Designing a nanobody against a bacterial cytidine deaminase

Our target is a bacterial cytidine deaminase, an enzyme that converts cytidine to uridine.

The target sequence: MIERFEPLLEAARAVTGEFPLSPDGLSAGGVGAAILTAGGNVYTGICIDVSCGIGFCAEHAAIAEMLKHRETQIVAVVAVCEEGVLPPCGRCREFMMQIDRRNADAEVMVAEDTVVKLGSLLPFYWNG

The starting nanobody: EVQLVESGGGLVQAGGSLRLSCVASGITIGNRFVAWYRQPPGNERDWVATIHRGQTYYADSVKGRFTVSRDNAKNTLYLQMNSLEPEDTATYYCWDGANDIWGQGTLVTVSS

The predicted pose of the binder on its target:
């Protein structure tokens, strides 16, 4: 158990919960994410699971809010679904790296007992 | 230098109440992601409560009995502990998540 991540996990769990968007089986909220910044702020987001390439990951929503507040440096990030902790997808790894190179040092919870640095999950991003 | 200093611990009988304080220097608590943890004698440190902006979160073992709050004018985090039980006996720490900085702790002893 990584106890220092428990508060961030709770923030992510608090926004997690799948709900329908339309009668066509589209949904949101099955994954929730929480991001802690160097400024001491937490931003959360939920995933959007819709058609036509529109949907995006819970981390994208949290990052958009972070950027709206002009913060770019991430200290820790976690995403969860009903079944537990999920590692970030490749798009989310790239997104976090492209906004601030210091995010290579961000701690990413990839399992309930495992935290790694973003740089180890993406040793070469699109421009390096 | 970021420092966190806890106070308000002591001996209290079961069913009693106690308010802990954590004074911060080197940071402004404001809307920061800050938390209370506790370490029972001979055990690992356990998360207790978190506050960020207006959102509060609590460990199941303390829900309904403990309240985390802050006073930005005093740059202070509080933990109000009601209906105390002997199992709440621990050293209580405040924690700043972004810097991963801990206070030195304040001891709470709940007698039966």
């Amino acid at each position: 158990m990584i106890e220092r991540f428990e508060p961030l996990l709770e923030a992510a769990r608090a926004v997690t919960g799948e709900f329908p968007l339309s009668p066509d089986g589209l949904s949101a909220g099955g994954v929730g994410a929480a991001i802690l910044t160097a400024g001491g702020n937490v931003y959360t987001g939920i995933c959007i699971d819709v058609s036509c390439g529109i949907g995006f990951c819970a981390e994208h929503a949290a990052i958009a809010e972070m950027l709206k507040h002009r913060e770019t440096q991430i200290v820790a990030v976690v995403a969860v679904c009903e079944e537990g902790v999920l590692p970030p997808c490749g798009r989310c790894r790239e997104f976090m790296m492209q906004i601030d190179r210091r995010n290579a040092d961000a701690e990413v919870m990839v399992a309930e007992d495992t935290v790694v640095k973003l740089g180890s999950l993406l040793p070469f991003y699109w421009n390096g | 230098e970021v420092q966190l200093v806890e106070s308000g611990g002591g001996l209290v009988q079961a069913g009693g109440s106690l308010r802990l304080s954590c004074v911060a220097s080197g940071i402004t608590i404001g809307n920061r992601f800050v938390a209370w943890y506790r370490q029972p004698p001979g055990n690992e440190r356990d998360w207790v409560a978190t506050i960020h902006r207006g959102q509060t979160y609590y460990a199941d073992s303390v829900k309904g009995r403990f309240t985390v709050s802050r006073d930005n004018a005093k740059n202070t985090l509080y933990l109000q502990m009601n209906s105390l039980e002997p199992e709440d006996t621990a050293t209580y720490y405040c924690w700043d998540g972004a810097n991963d900085i801990w206070g030195q702790g304040t001891l709470v002893t709940v007698s039966s």

The site combines a helix near the target's N-terminus, running through E3, P7, E10 and A14, with two neighbouring strands that carry L36 and V42. A short loop at A38 and G39 joins those strands, and G40 begins the second. We number residues sequentially along each chain, without an antibody numbering scheme. Every structure here, and every gain, loss or tie, is a computational estimate rather than a measurement.

Each variant is built on the running best, which at first is the starting nanobody, and is compared with it.

1. We make a change to the binder, R32Q/F33T/H52W, and the predicted outcome for binding is a large decline. In the starting design, R32 of CDR1 hydrogen-bonds to the backbone of target G39. Its neighbour F33 lies against target P7, L8, L36 and V42, while H52 of CDR2 rests on target N41 and V42. The variant cannot be placed on the target with confidence. Shrinking a hydrophobic side chain could be costly, but with all three replacements made together we cannot assign the blame.

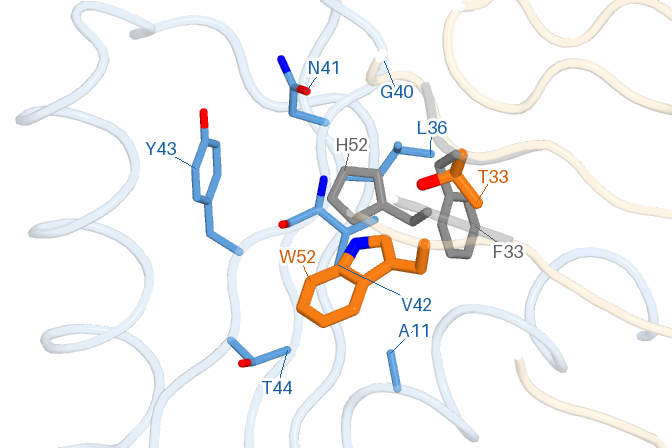
H52W and F33T are laid onto the earlier design's pose near target L36, N41 and V42, with old side chains in gray, new ones in orange and target residues in blue. Throughout, dashed lines are the polar contacts of just the one model drawn; some don't hold up in repeat predictions, and the text doesn't count them.

2. If T28I is engineered into the binder, the target is expected to find it an essentially unchanged partner. Position 28 belongs to CDR1, but neither threonine nor isoleucine keeps in touch with the target. The added hydrophobic surface apparently has nothing to bury itself against, and we keep threonine.

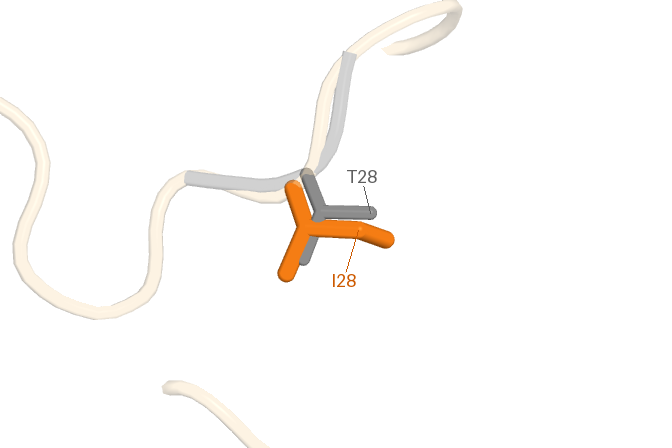
T28I is shown with no target residue near enough to draw.

3. Bearing R32G/Y57D/D100T, the binder is predicted to bind much less strongly. Glycine removes the binder's side chain that reached target G39. Aspartate replaces the CDR2 tyrosine lying on target E10 and A11, and threonine replaces a CDR3 aspartate that only grazed target R4. No reliable pose emerges, so we cannot follow the new contacts or separate the effects.

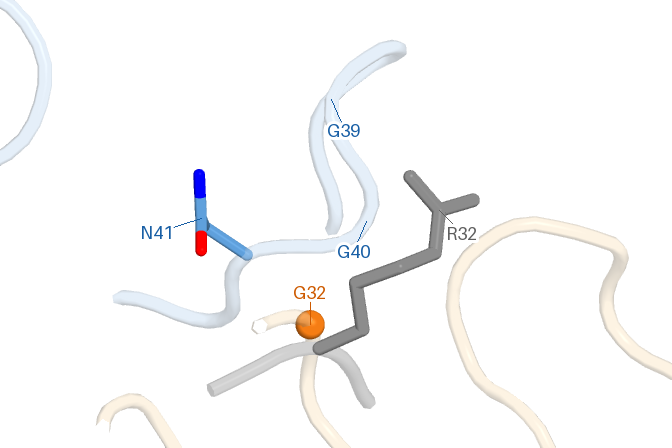
R32G is shown beside target G39, G40 and N41.

4. As for R32T, the binder ends up binding far worse in the prediction. Here we have position 32 on its own. Arginine bonds to the target's G39 backbone and lies against G40, whereas threonine only brushes the two. Elsewhere, the backbone of binder W47 loses its hydrogen bond to target E3. A glycine-rich turn leaves its backbone accessible, and arginine's long, hydrogen-donating side chain seems well suited to reaching it. We stay with arginine.

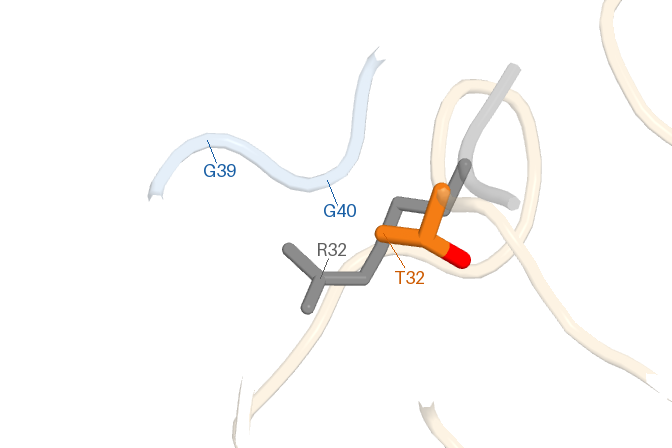
R32T is shown next to target G39 and G40.

5. Next comes H52T/R53Y/A98T, whose computed effect is strongly unfavorable for binding. In CDR2, H52 had been hydrogen-bonding to the backbone of target V42, and R53 had been leaning on target Y43. In CDR3, A98 had been touching target A38. The model offers no trustworthy arrangement of the new complex. Both loops change at once, so the cause remains open.

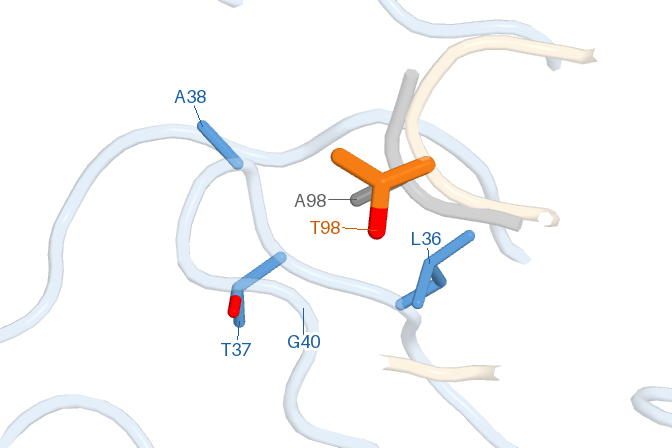
A98T is shown with target L36, T37, A38 and G40.

6. We change the binder by Y57H, and the predicted outcome is no real change. Tyrosine covers E10 and A11 on the target helix, while the smaller histidine ring reaches only E10. The bond from binder W47 to target E3 also disappears. Losing it at no evident cost suggests that the decline with R32T owes more to position 32 itself. The starting design remains the running best.

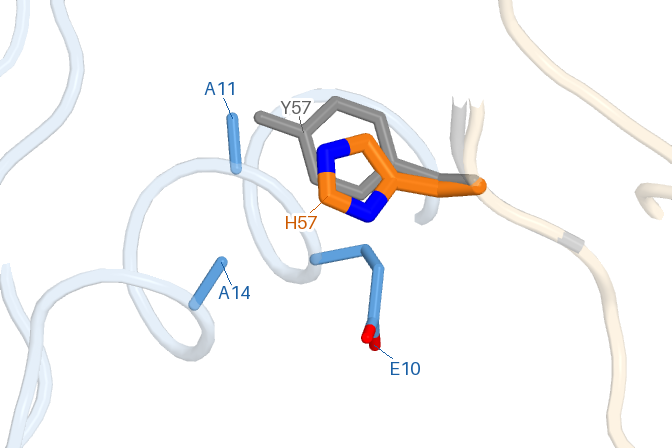
Y57H is shown against target E10, A11 and A14.

7. If F33L is built into the binder, the target is predicted to find it a tighter partner. Leucine keeps the contacts with target P7, L36 and V42, along with the backbone-to-backbone hydrogen bond to target G40, but no longer reaches target L8. Binder W95, in CDR3, now settles against target P7, while binder H52 gives up its bond to the target's V42 backbone. Perhaps a smaller aliphatic side chain fits this hydrophobic patch more comfortably and lets its neighbours close in. F33L is carried forward in the new running best.

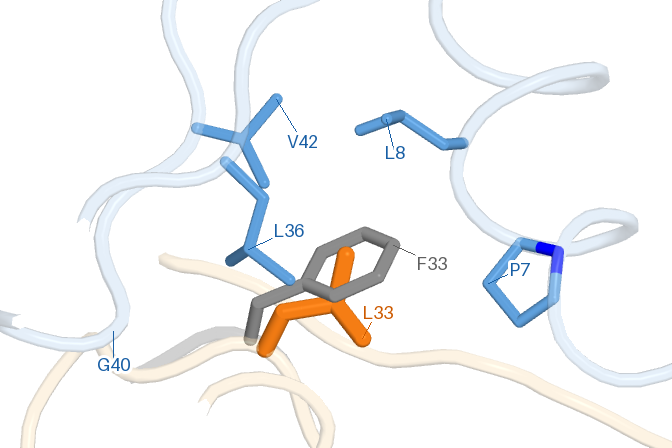
F33L is shown among target P7, L8, L36, G40 and V42.

8. Carrying Y57D, the binder is modelled to bind with about the same strength. In the running best, the tyrosine spans target E10, A11 and A14. Aspartate touches only E10, bringing two negative charges together, and binder W95 loses its contact with target P7. We might expect a penalty, so the contacts do not explain the tie. This edge of the interface may simply be forgiving. Tyrosine stays.

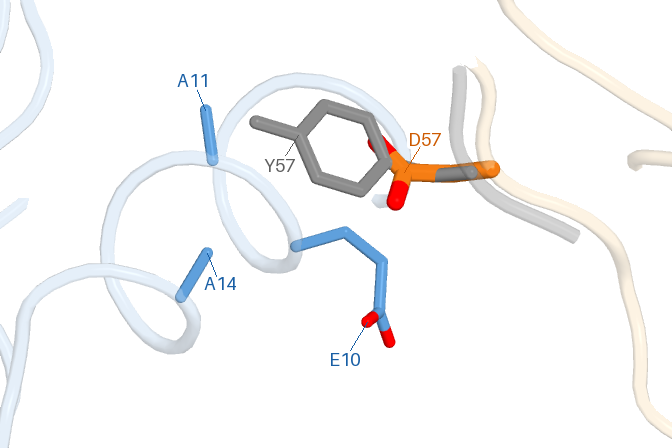
Y57D is shown near target E10, A11 and A14.

9. As for L33K, the binder comes out far worse in predicted binding. Leucine was nestled among target P7, L36 and V42, and with lysine the complex has no dependable pose. Those hydrophobic side chains offer nothing to compensate an ammonium group for the water it would shed. The likely lesson is that this spot is a poor home for a charge.

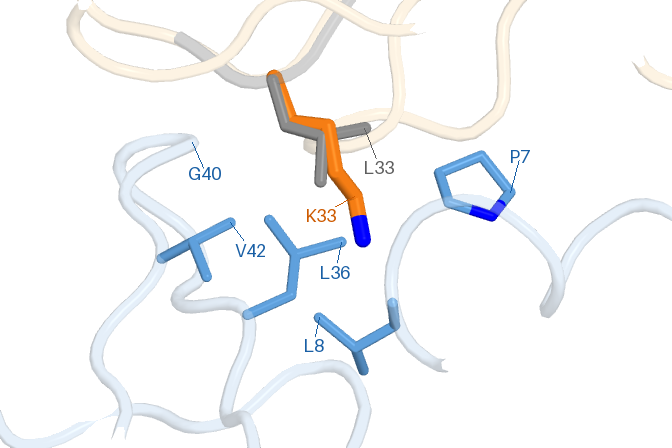
L33K is laid onto the earlier design's pose, among target P7, L36 and V42.

10. Now take L33R/R53K/Y57A, with a predicted effect that is heavily unfavorable for binding. Binder R53 was making only glancing contact with target N41 and Y43, and alanine removes the ring that binder Y57 laid along the helix. Arginine again directs a positive charge at the patch around target L36. The pose is too uncertain to read. Given L33K, we suspect position 33, although this variant does not isolate it.

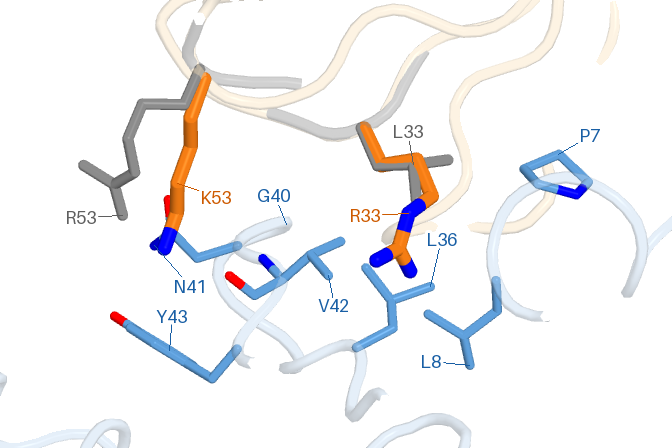
L33R and R53K are laid onto the earlier design's pose near target P7, L36, N41, V42 and Y43.

11. We make the change Y57H again, now with leucine at binder position 33, and the computed outcome is much the same binding as the running best. Histidine holds on to target E10 and lets go of A11 and A14. As before, covering that stretch of helix appears to add little, and the running best stands.

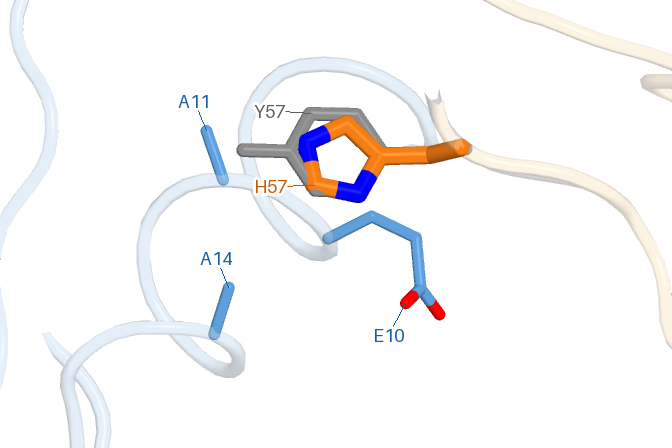
Y57H is shown beside target E10, A11 and A14.

12. If R32S/L33I/T50W goes into the binder, the target is expected to find it a much looser partner. Serine is short, like the threonine tried at position 32, and probably cannot reach target G39. Isoleucine moves the branch point of binder residue 33 next to the backbone. Tryptophan adds considerable bulk in CDR2, where T50 already touched target P7. Any of these might matter, and without a credible pose we cannot choose among them.

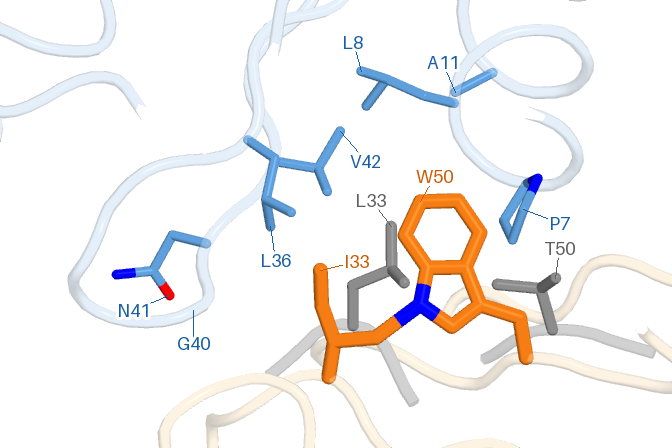
L33I and T50W are shown with target P7, L8, A11, L36 and V42.

13. Bearing L33F/G97S/A98P, the binder is computed to bind far less strongly. Phenylalanine regains target L8. In CDR3, serine presses on target L36, which glycine scarcely met, and proline contacts target G40 where alanine contacted A38. Binder H52 recovers its hold on target N41 and the V42 backbone, but W95 leaves target P7 and W47 loses its bond to target E3. Added contacts, then, are no guarantee of a better prediction. Undoing F33L probably contributes, and the CDR3 replacements may add to the cost.

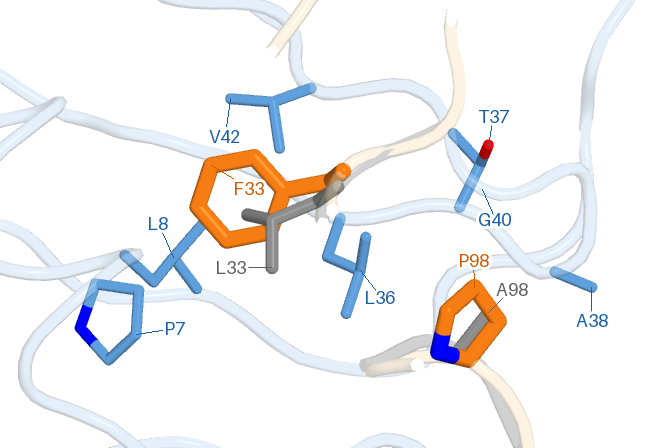
L33F and A98P are shown around target P7, L8, L36, A38 and G40.

14. As for G97I, the binder ends up with much worse predicted binding. The CDR3 glycine sits just within reach of target L36, so isoleucine might seem a natural hydrophobic partner. Yet the variant finds no convincing position on the target. There may be too little room for a branched side chain, or the loop may need a backbone shape that glycine allows. We keep glycine.

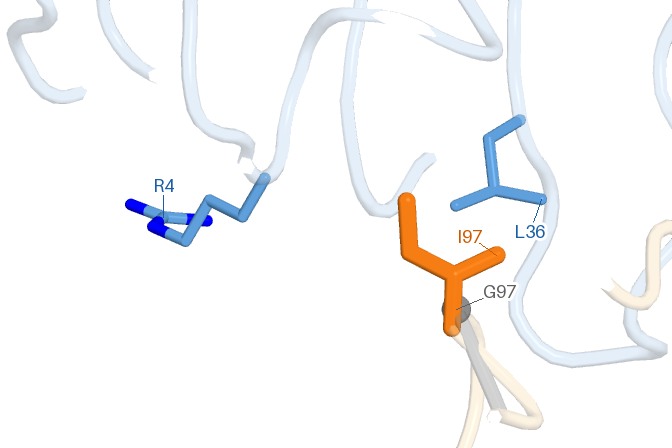
G97I is shown near target R4 and L36.

15. We turn to L33M/R53G/G54D, and its predicted effect is favorable for binding. Methionine preserves leucine's contacts with target P7, L36 and V42, and the backbone bond to target G40. Glycine at 53 gives up a faint touch on target N41 and Y43, position 54 has no lasting contact before or after, and binder A98 drifts off target A38. These contacts do not account for the gain. Flexible methionine may fit the patch better, or the CDR2 replacements may help the loop's shape, but none is tested alone. All three pass into the new running best.

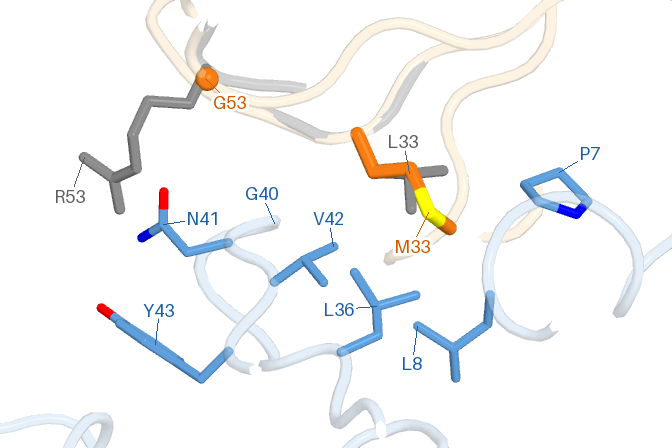
L33M and R53G are shown with target P7, L36, N41, V42 and Y43.

16. We make the change R32Y, and the predicted outcome for binding is a decline. Tyrosine lies against target G39 and G40 but does not reproduce arginine's hydrogen bond to the G39 backbone. The loss is milder than with threonine, although that was tested in a different background. This suggests that covering the turn helps, and that covering it while bonding to it helps more. Arginine stays.

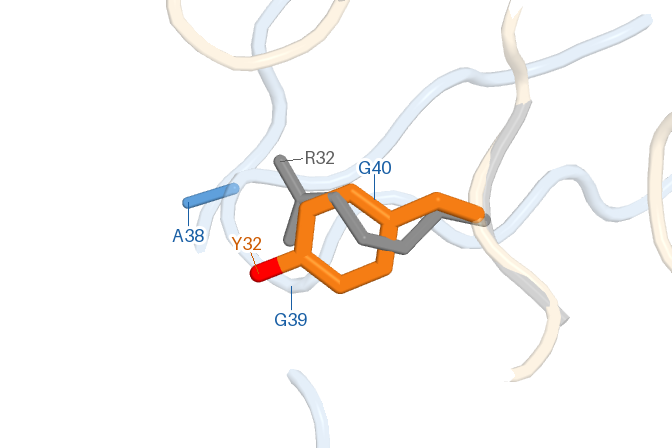
R32Y is shown next to target A38, G39 and G40.

The best design overall is variant 15, which differs from the start by F33M/R53G/G54D. It is predicted to bind far better than the starting nanobody, and its interface is modelled with confidence.

Its sequence: EVQLVESGGGLVQAGGSLRLSCVASGITIGNRMVAWYRQPPGNERDWVATIHGDQTYYADSVKGRFTVSRDNAKNTLYLQMNSLEPEDTATYYCWDGANDIWGQGTLVTVSS

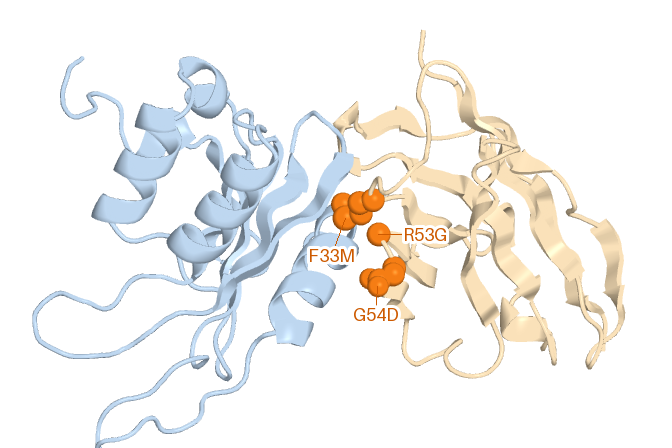
The whole final complex is shown with the target in pale blue, the binder in pale orange and the side chains that differ from the start as orange spheres.

So what does this target want? The predictions favor a hydrophobic side chain at binder position 33, seated among target P7, L36 and V42, with its backbone bonded to target G40. Leucine does better than phenylalanine, and methionine serves in the best design. Next door they favor arginine at 32, long enough to bond to the target's G39 backbone, and in CDR3 they favor keeping glycine at 97.

Around this core, binder Y37, W47, T50 and W95 meet the target helix near P7, and binder H52 rests on target V42, though none is tested singly. Binder position 57 tolerates histidine or aspartate, and isoleucine at 28 makes no evident difference. What the predictions advise us to avoid is a positive charge at 33, a short side chain or the loss of the hydrogen bond at 32, and bulk at 97.